Target, a bacterial Ser/Thr phosphatase of the Stp1/IreP family (PP2C type): MRFEAAATTDPGLRRPDNEDAYLLDTERGLFCVADGMGGHAAGEVASRLAVEALAREMARPDAGAPLDARLRAAVAAANRAILEAAGRDPTLVGMGTTLTALALATDDRSFTIAHIGDSRAYLYRQGALTQLTADHTWVQQQVDAGLLTPEEARRHPLASMLTRALGISDDPEVDIIHGELEPGDLILLCSDGLTGMVDDAELAAILARDDLPLDGLARELTAAANRNGGMDNITAILIRAEA

Starting design, a 94-residue minibinder: EEEIIREARRLIRLFRRRARRIRERRRGRGGRGRRHAERVFQLMMFFANQFEREIERFLEDDDNSDDEDEEFAPAFIEAMIYYYERIEEAMEKQ

Backbone model:
């Protein structure tokens, strides 16, 4: 199955720096968004280290290892790189990053997602938008326990407090998600700078447009986030399966 | 409002102070003990940074209602208790 991909990143309207990082590797079928955090630009170090380690590990020759095992090892390498950098440089203490990565299998149809944090992956299929990842946030735990509704969680004053991230422990808990592309599918990987400004109804409306090339759709996502406030760094990757 | 933010910042300072005490109490330990203390310190500082970021987001939202202001302090305390428990678990894994 053939596909195309486009990425966009924008610091938003309120931040002087962009601490998001992304990987767009169509030759390998490897895509990643990382939302870095930490004081004094440490977040941009964390997200960049994560993306670079992931890319390096996934580029290594691999004699038939399952794709999910390869992604787990690559994410573990990203986690170690962040911890080691923080151990060497006191200005990086407390840095960490989300990571949402998607790898296509050699059939260019089956995919595996490795996910930690509150960046997201969505599937847009036949007019329906579905979130594939679960947010690793304190409010999401409250929703799962029946203590908050999803609407209350979205508006919660601490809605962005992460329960999981890379760079904060030796053995982070990473979600693995499997799926298969169908003709005409659109996958969106994004940081919370998009989803904090653009709700699912507006996301779906933008992704439904057929009058723009894929990179134009990606830019429309960042434009919409900025029109709605631009409160955080905005990063999005779109992957479209050929109809 | 301002009093809520002042209290939240006070809690963050206490959290950072506790993190530094944990690191200092372990400085004389062997390699595994010192590495463990540094990991706990890294974890606590990451969460302290997140709490500060959430205060900044709260202050940047010019549309905060009185209800949102009243929700902030209890929510902050509930979140701090959760993260404190995660830190105690991390300390016990040694």
């Amino acid at each position: 199955m053939r596909f195309e991909a486009a990425a966009t990143t924008d610091p938003g309207l309120r931040r002087p720096d962009n601490e998001d990082a992304y990987l767009l590797d169509t030759e390998r079928g490897l895509f990643c968004v990382a939302d870095g955090m930490g004081g004094h630009a440490a977040g941009e170090v964390a997200s960049r280290l994560a993306v670079e380690a992931l890319a390096r590990e996934m580029a290594r020759p691999d004699a038939g290892a399952p794709l999910d095992a390869r992604l787990r090892a690559a994410v573990a390498a990203a986690n170690r790189a962040i911890l080691e950098a923080a151990g060497r440089d006191p200005t990086l203490v407390g840095m960490g990053t989300t990571l949402t990565a998607l790898a296509l299998a050699t059939d260019d149809r089956s995919f595996t997602i490795a996910h930690i944090g509150d960046s997201r992956a969505y599937l847009y299929r036949q007019g329906a938008l579905t979130q594939l990842t679960a947010d690793h946030t304190w409010v999401q735990q409250q929703v799962d326990a029946g203590l908050l509704t999803p609407e209350e969680a979205r508006r919660h004053p601490l809605a962005s407090m992460l329960t999981r991230a890379l760079g904060i422990s030796d053995d982070p808990e990473v979600d693995i998600i499997h799926g298969e592309l169908e003709p005409g599918d659109l996958i969106l990987l994004c940081s919370d700078g998009l989803t904090g400004m653009v709700d699912d109804a507006e996301l779906a409306a933008i992704l439904a447009r057929d009058d723009l090339p894929l990179d134009g759709l990606a830019r429309e996502l960042t434009a919409a986030a900025n029109r709605n406030g631009g409160m955080d760094n905005i990063t999005a990757i779109l992957i479209r399966a050929e109809a | 409002e301002e009093e809520i933010i002042r209290e939240a910042r006070r809690l963050i300072r206490l959290f950072r102070r506790r993190a530094r005490r944990i690191r200092e109490r372990r400085r004389g330990r062997g390699g595994r003990g010192r590495r463990h203390a540094e990991r706990v310190f890294q974890l606590m500082m990451f969460f302290a940074n997140q709490f500060e970021r959430e205060i900044e987001r709260f202050l940047e939202d010019d549309d905060n209602s009185d209800d949102e202001d009243e929700e902030f302090a209890p929510a902050f305390i509930e979140a701090m208790i959760y993260y404190y428990e995660r830190i105690e678990e991390a300390m016990e894994k040694q």

The site on the target was made mostly of loops. One carried Val93, Gly94 and Met95, and a longer stretch displayed Pro157, Leu158, Met161, Leu162, Ala165 and Ile168. Met37 and Gly96 lay in strands and Trp138 and Gln141 in a helix, while Arg14, Arg15, Asp170 and Asp232 supplied charge. The binder met this surface with its second and third helices.

All structures and effects described here are model predictions, and none was checked by experiment. Each candidate carried one change to the binder and was compared with the template, the best design up to that point, beginning with the starting design.

## Phe46Ala

Replacing Phe46 with alanine was predicted to destabilize the complex severely. From helix 2, the phenyl ring had packed against target Met37, Gly94, Gly96, Ala165 and Ile168; with alanine, no reliable binding arrangement emerged. Glycines leave backbone exposed for a broad ring to lie against, and a methyl group probably could not cover that surface. Phenylalanine was retained.

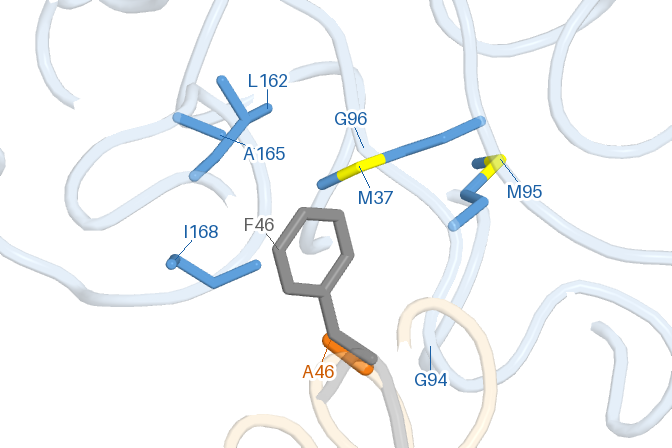
Phe46Ala near target Met37, Gly94, Gly96, Ala165 and Ile168, with the old side chain gray, the new one orange and target residues blue. Each close-up shows one of several predicted models, with close polar atoms joined by dashes; the text counts only contacts that most of the models share.

## Leu43Tyr

The Leu43Tyr change, also in helix 2, was expected to enhance affinity. Both side chains packed on target Ile168. Elsewhere, binder Phe47 gained contact with target Leu162, while binder Gln50 lost its hydrogen bond to that residue's backbone. The ring may have offered Ile168 a broader face and shifted the neighboring packing favorably. This candidate became the template.

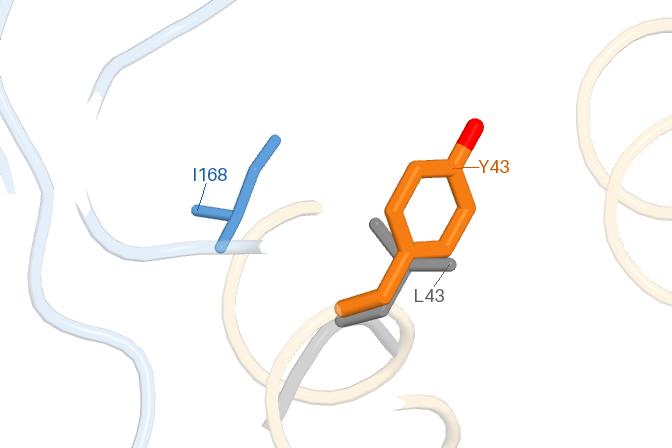
Leu43Tyr beside target Ile168.

## Glu54Asp

Predicted affinity fell with Glu54Asp. In helix 2, glutamate had lain against target Leu158 and Met161. Aspartate, with the same charge but one methylene fewer, reached only Leu158, and binder Tyr82 lost contact with target Thr163. These losses accompanied the decline without establishing its cause. The template kept glutamate.

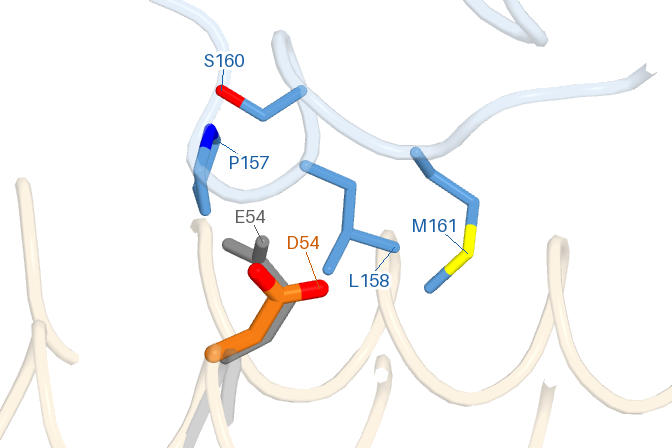
Glu54Asp with target Pro157, Leu158, Ser160 and Met161.

## Phe46Leu

Leucine in place of Phe46 was expected to reduce affinity sharply. The template's ring rested on target Met37, Gly94, Met95, Gly96, Ala165 and Ile168, whereas the leucine candidate could not be placed on the target with confidence and was dropped. Together with the alanine result, this suggested that hydrophobicity alone was insufficient and that the ring's size and flatness mattered.

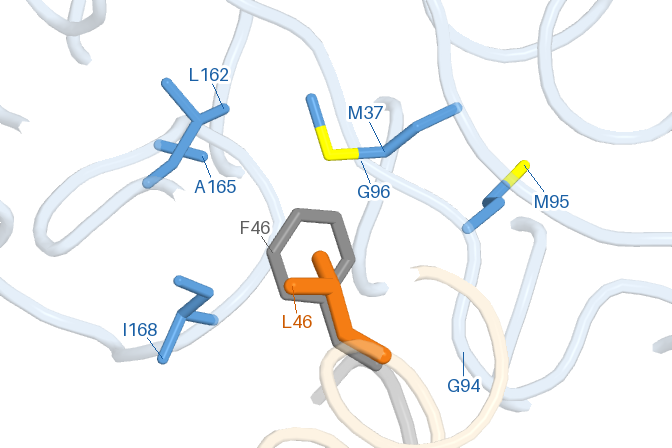
Phe46Leu among target Met37, Gly94, Met95, Gly96, Ala165 and Ile168.

## Arg39Val

Arg39Val left predicted affinity about the same. This helix 2 arginine had packed on target Leu83 and Asp170 and formed a salt bridge with the latter. Valine gave up the bridge and the Leu83 contact, resting on target Ser169 and Asp170. Surface ion pairs compete with water and often yield little net gain, which may have applied here. The template was unchanged.

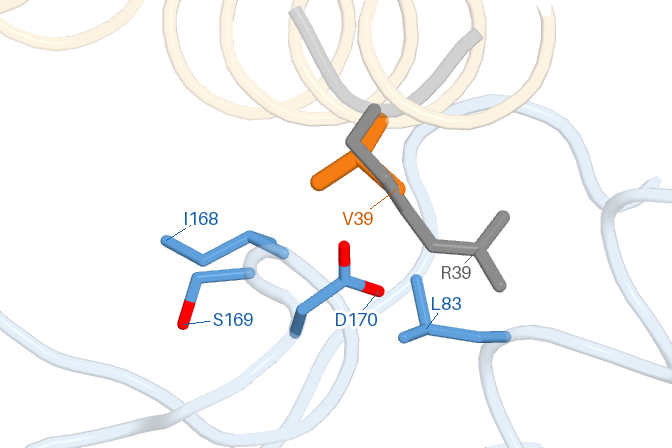
Arg39Val near target Leu83, Ile168, Ser169 and Asp170.

## Tyr82Phe

Exchanging Tyr82 of helix 3 for phenylalanine was predicted neither to stabilize nor to destabilize the complex appreciably. The hydrogen bond to target Gln141 disappeared with the hydroxyl, but the ring still packed on target Trp138, Gln141 and Thr163. Whatever this position contributed therefore seemed to come from the ring. Tyrosine stayed.

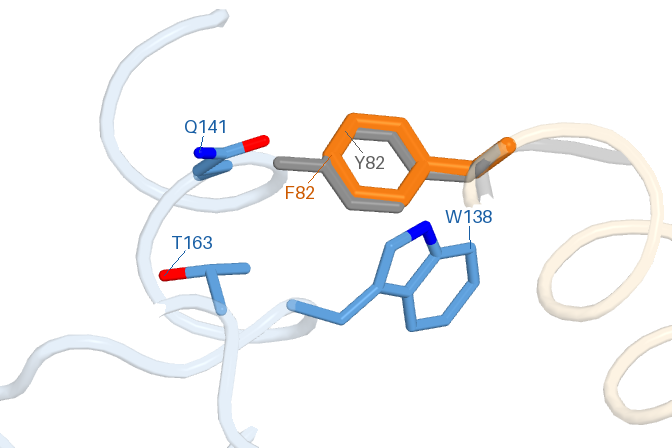
Tyr82Phe with target Trp138, Gln141 and Thr163.

## Glu71Gln

Glu71Gln was expected to make little difference to affinity. Both the acid and its neutral amide only grazed target Pro157 from helix 3, so the charge apparently had no partner to lose. The change was not adopted.

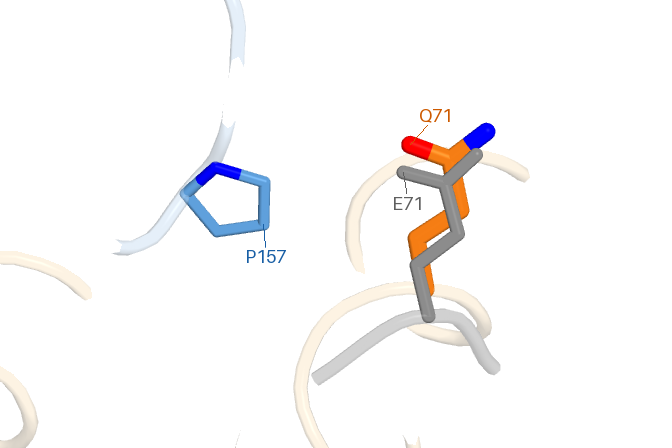
Glu71Gln near target Pro157.

## Glu60Tyr

With Glu60Tyr, the predicted stability of the complex held steady. The helix 2 glutamate had scarcely reached target Arg14, whereas tyrosine hydrogen-bonded to it and packed on both Arg14 and target Met231. Removing a negative charge near an arginine may have offset these additions, or they may simply have been too peripheral to matter. The template remained as it was.

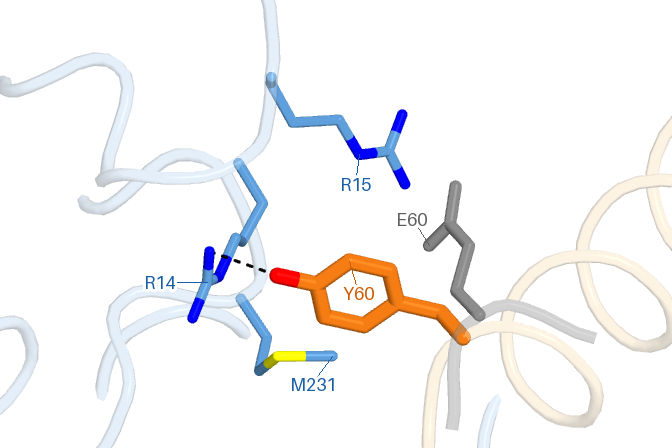
Glu60Tyr with target Arg14, Arg15 and Met231.

## Ala79Val

The Ala79Val change in helix 3 was predicted to stabilize the complex greatly. Alanine had touched only target Trp138; valine also reached target Leu158 and Met161. Binder Phe46 gained contact with target Leu162, binder Phe72 with target Leu158, and binder Gln50 recovered its hydrogen bond to the Leu162 backbone.

Valine is less favorable in a helix than alanine, but its added methyl groups appeared to fill a gap among hydrophobic target side chains and to seat both helices more closely. This candidate, which also carried Tyr43, became the template.

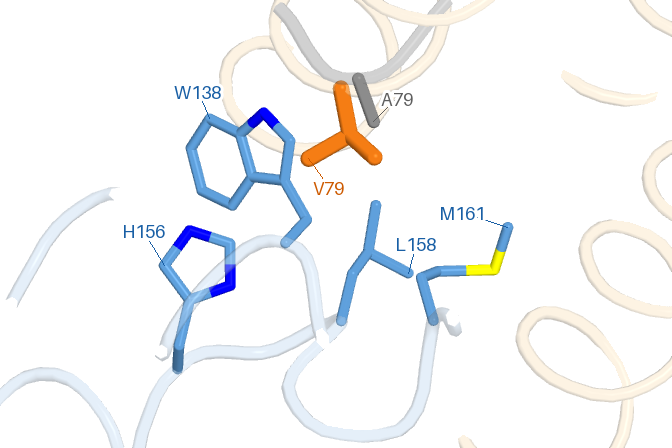
Ala79Val among target Trp138, His156, Leu158 and Met161.

## Tyr83Phe

Tyr83Phe was expected to reduce affinity. From helix 3, tyrosine had packed on target Met161 and hydrogen-bonded to the backbone of target Leu162. Phenylalanine kept Met161 and added target Thr163 but could not form the bond. Binder Phe46 also lost contact with target Leu162, binder Tyr82 its packing on target Gln141, and binder Gln50 its hydrogen bond to the target Ser160 backbone. Unlike that of Tyr82, this hydroxyl seemed to help hold the interface in register, and it was retained.

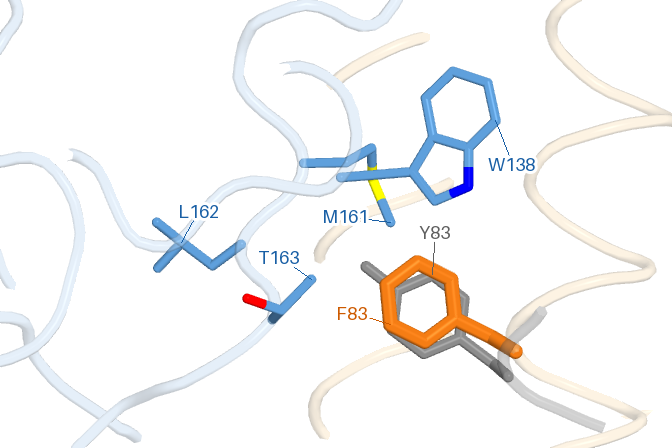
Tyr83Phe with target Trp138, Met161, Leu162 and Thr163.

## Ala90Arg

No appreciable shift in affinity was predicted for Ala90Arg. Alanine, late in helix 3, had no consistent contact with the target, and even the long arginine only brushed target Ser169. The position seemed too remote to contribute, and alanine was kept.

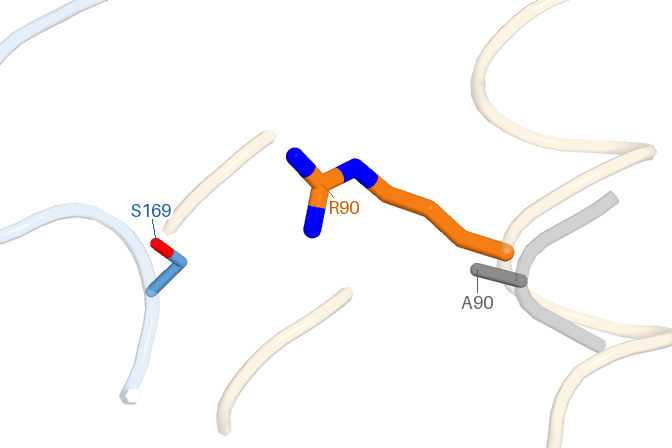
Ala90Arg near target Ser169.

## Met45Glu

The complex was predicted to be about as stable with Met45Glu as without it. Glutamate packed on target Val93 from helix 2 as methionine had, presumably through its methylene groups. Binder Arg53 lost its salt bridge with target Asp232, at no evident net cost. The change was not carried forward.

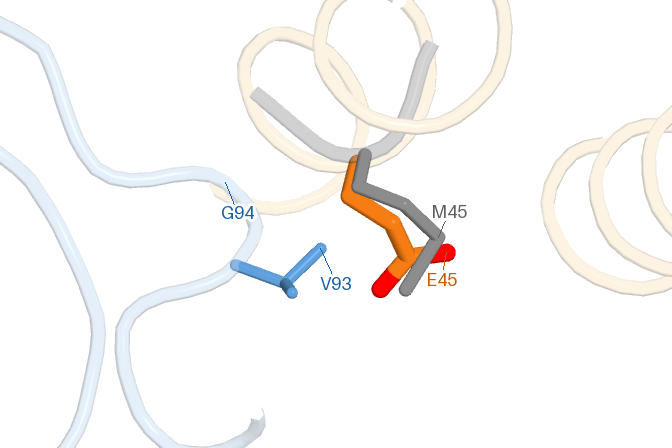
Met45Glu beside target Val93 and Gly94.

## Gln42Met

Substituting methionine for Gln42 in helix 2 left the expected affinity essentially unaltered. Glutamine had hydrogen-bonded to the backbone of target Gly94, while methionine packed on target Ala86 instead. A polar contact was apparently traded for a nonpolar one of similar worth, and the template kept glutamine.

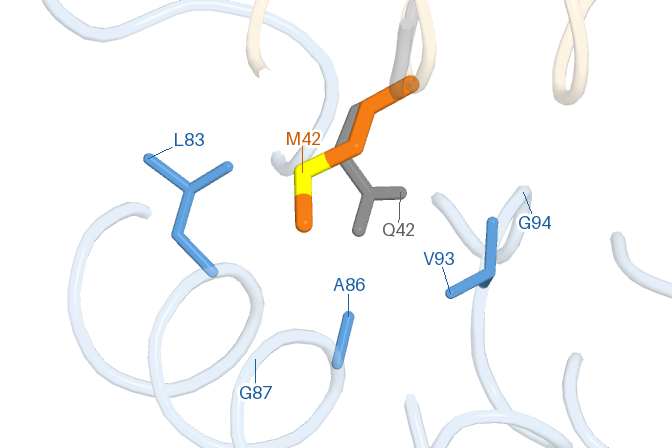
Gln42Met with target Leu83, Ala86, Gly87, Val93 and Gly94.

## Glu54Ser

Glu54Ser was predicted to have little effect on the stability of the complex. Serine gave up glutamate's packing on target Leu158 and Met161 and made only glancing contact with target Pro157 and Leu158. Binder Gln50 lost its hydrogen bond to the target Leu162 backbone, and binder Phe72 its contact with Leu158. That serine was tolerated argued against lost reach alone as the explanation for the aspartate result. Glutamate remained.

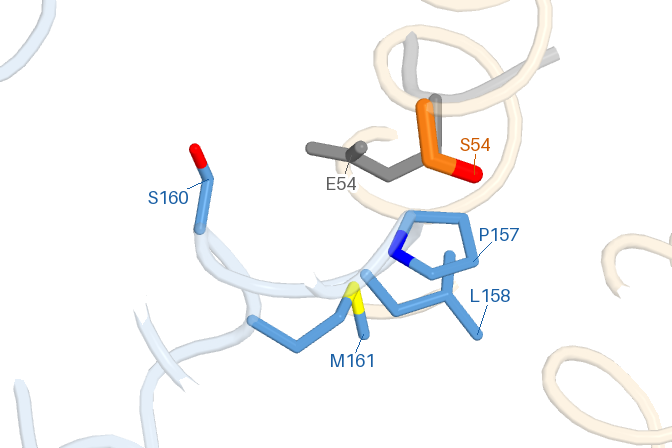
Glu54Ser with target Pro157, Leu158, Ser160 and Met161.

## Phe41Ser

Changing Phe41 to serine was predicted to destabilize the complex. The helix 2 ring had packed on target Val93, which serine hardly reached. Binder Phe46 lost contact with target Met95 and Leu162, and binder Tyr82 its packing on target Gln141. Binder Arg23 gained a hydrogen bond to the target Gly87 backbone and binder Gln42 touched target Ile168, but these did not compensate. Covering Val93 probably helped steady the helix against the site, and phenylalanine stayed.

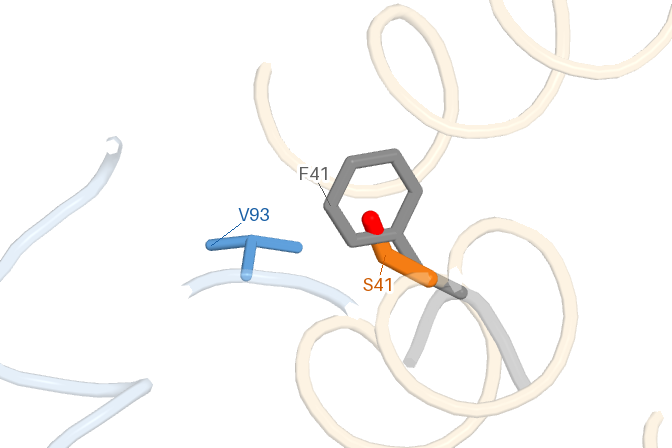
Phe41Ser beside target Val93.

## Glu68Asp

Expected affinity was practically unchanged by Glu68Asp. Neither acid made lasting contact with the target from this helix 3 position, so shortening the side chain had little to disturb. The change was set aside.

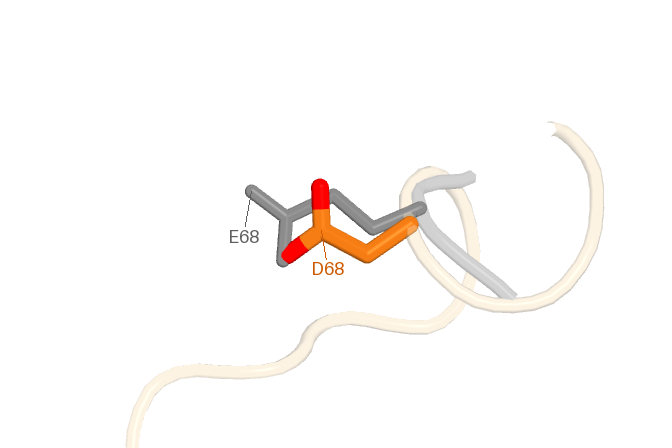
Glu68Asp, with no target residue close enough to be drawn.

## Glu71Lys

Reversing the charge with Glu71Lys was predicted to leave the complex about as stable as before. Lysine, like glutamate, merely skimmed target Pro157, although binder Gln42 gained contact with target Val93. With acid, amide and amine all tolerated, position 71 appeared indifferent to charge. The template was retained.

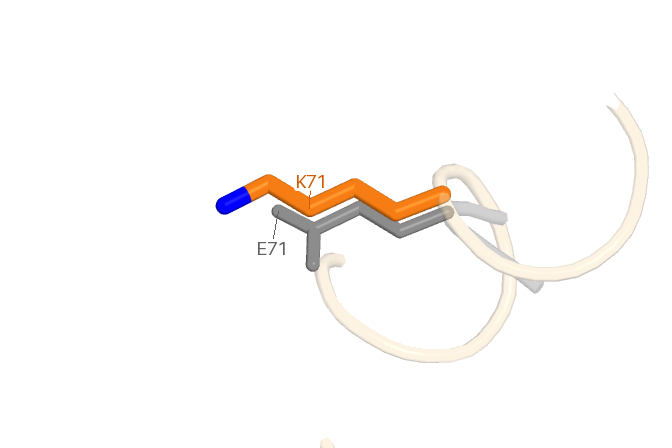
Glu71Lys, with no target residue near enough to be shown.

## Glu54Leu

Leucine at position 54 (Glu54Leu) was expected to reduce affinity. It packed on target Leu158 and Met161 just as glutamate had, but its surroundings shifted. Binder Phe46 lost target Met95 and Leu162, binder Phe47 moved from Leu162 to Met161, and binder Gln42 gained target Ile168. Binder Arg57 also came close to the like charge of target Arg15. These rearrangements may have been costly, but the direct contacts did not explain why serine was tolerated while leucine and aspartate were not. The change was not kept.

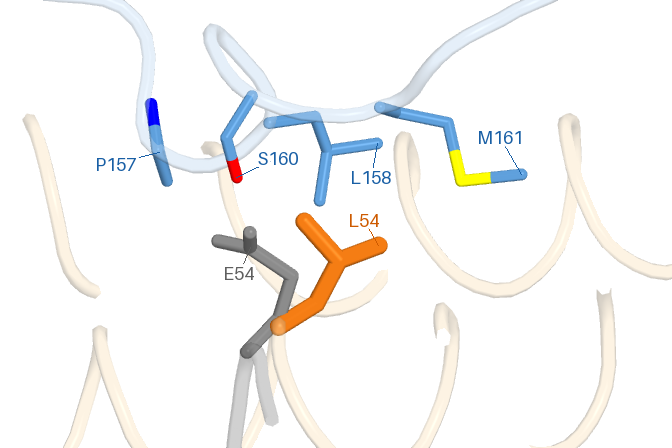
Glu54Leu with target Pro157, Leu158, Ser160 and Met161.

## The final design and what the predictions favored

The best design combined Leu43Tyr and Ala79Val. It was predicted to form a far more stable complex than the starting design, with a confidently modelled interface.

Final sequence: EEEIIREARRLIRLFRRRARRIRERRRGRGGRGRRHAERVFQYMMFFANQFEREIERFLEDDDNSDDEDEEFAPAFIEVMIYYYERIEEAMEKQ

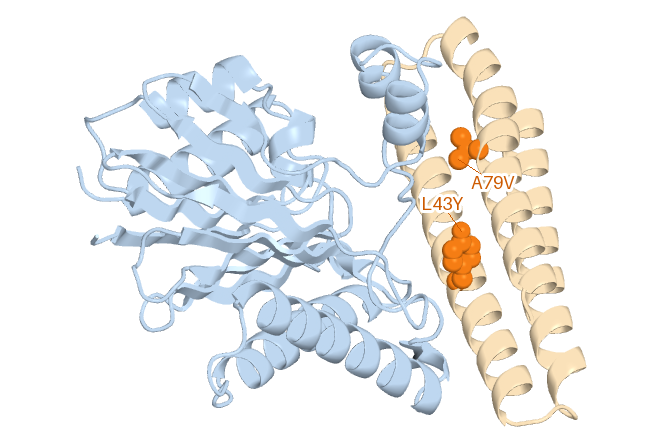
The whole final complex, with the target pale blue, the binder pale orange and the side chains that differ from the start as orange spheres.

The predictions favored close-fitting, largely hydrophobic packing on the target's loops. Binder position 46 needed a broad aromatic ring over target Met37, Gly94 to Gly96, Ala165 and Ile168. Valine was much preferred to alanine at position 79, against target Trp138, Leu158 and Met161. Tyrosine was preferred to leucine at position 43, beside target Ile168, and phenylalanine to serine at position 41, over target Val93. Position 83 called for tyrosine, with its hydroxyl bonded to the target Leu162 backbone.

Other positions were more permissive. The changes tried at binder positions 39, 42, 45, 60, 68, 71, 82 and 90 had little predicted effect, even where a salt bridge or hydrogen bond came or went. The predictions argued chiefly against shrinking Phe46 or Phe41, removing the hydroxyl of Tyr83, and placing aspartate or leucine at position 54, where glutamate or serine served better.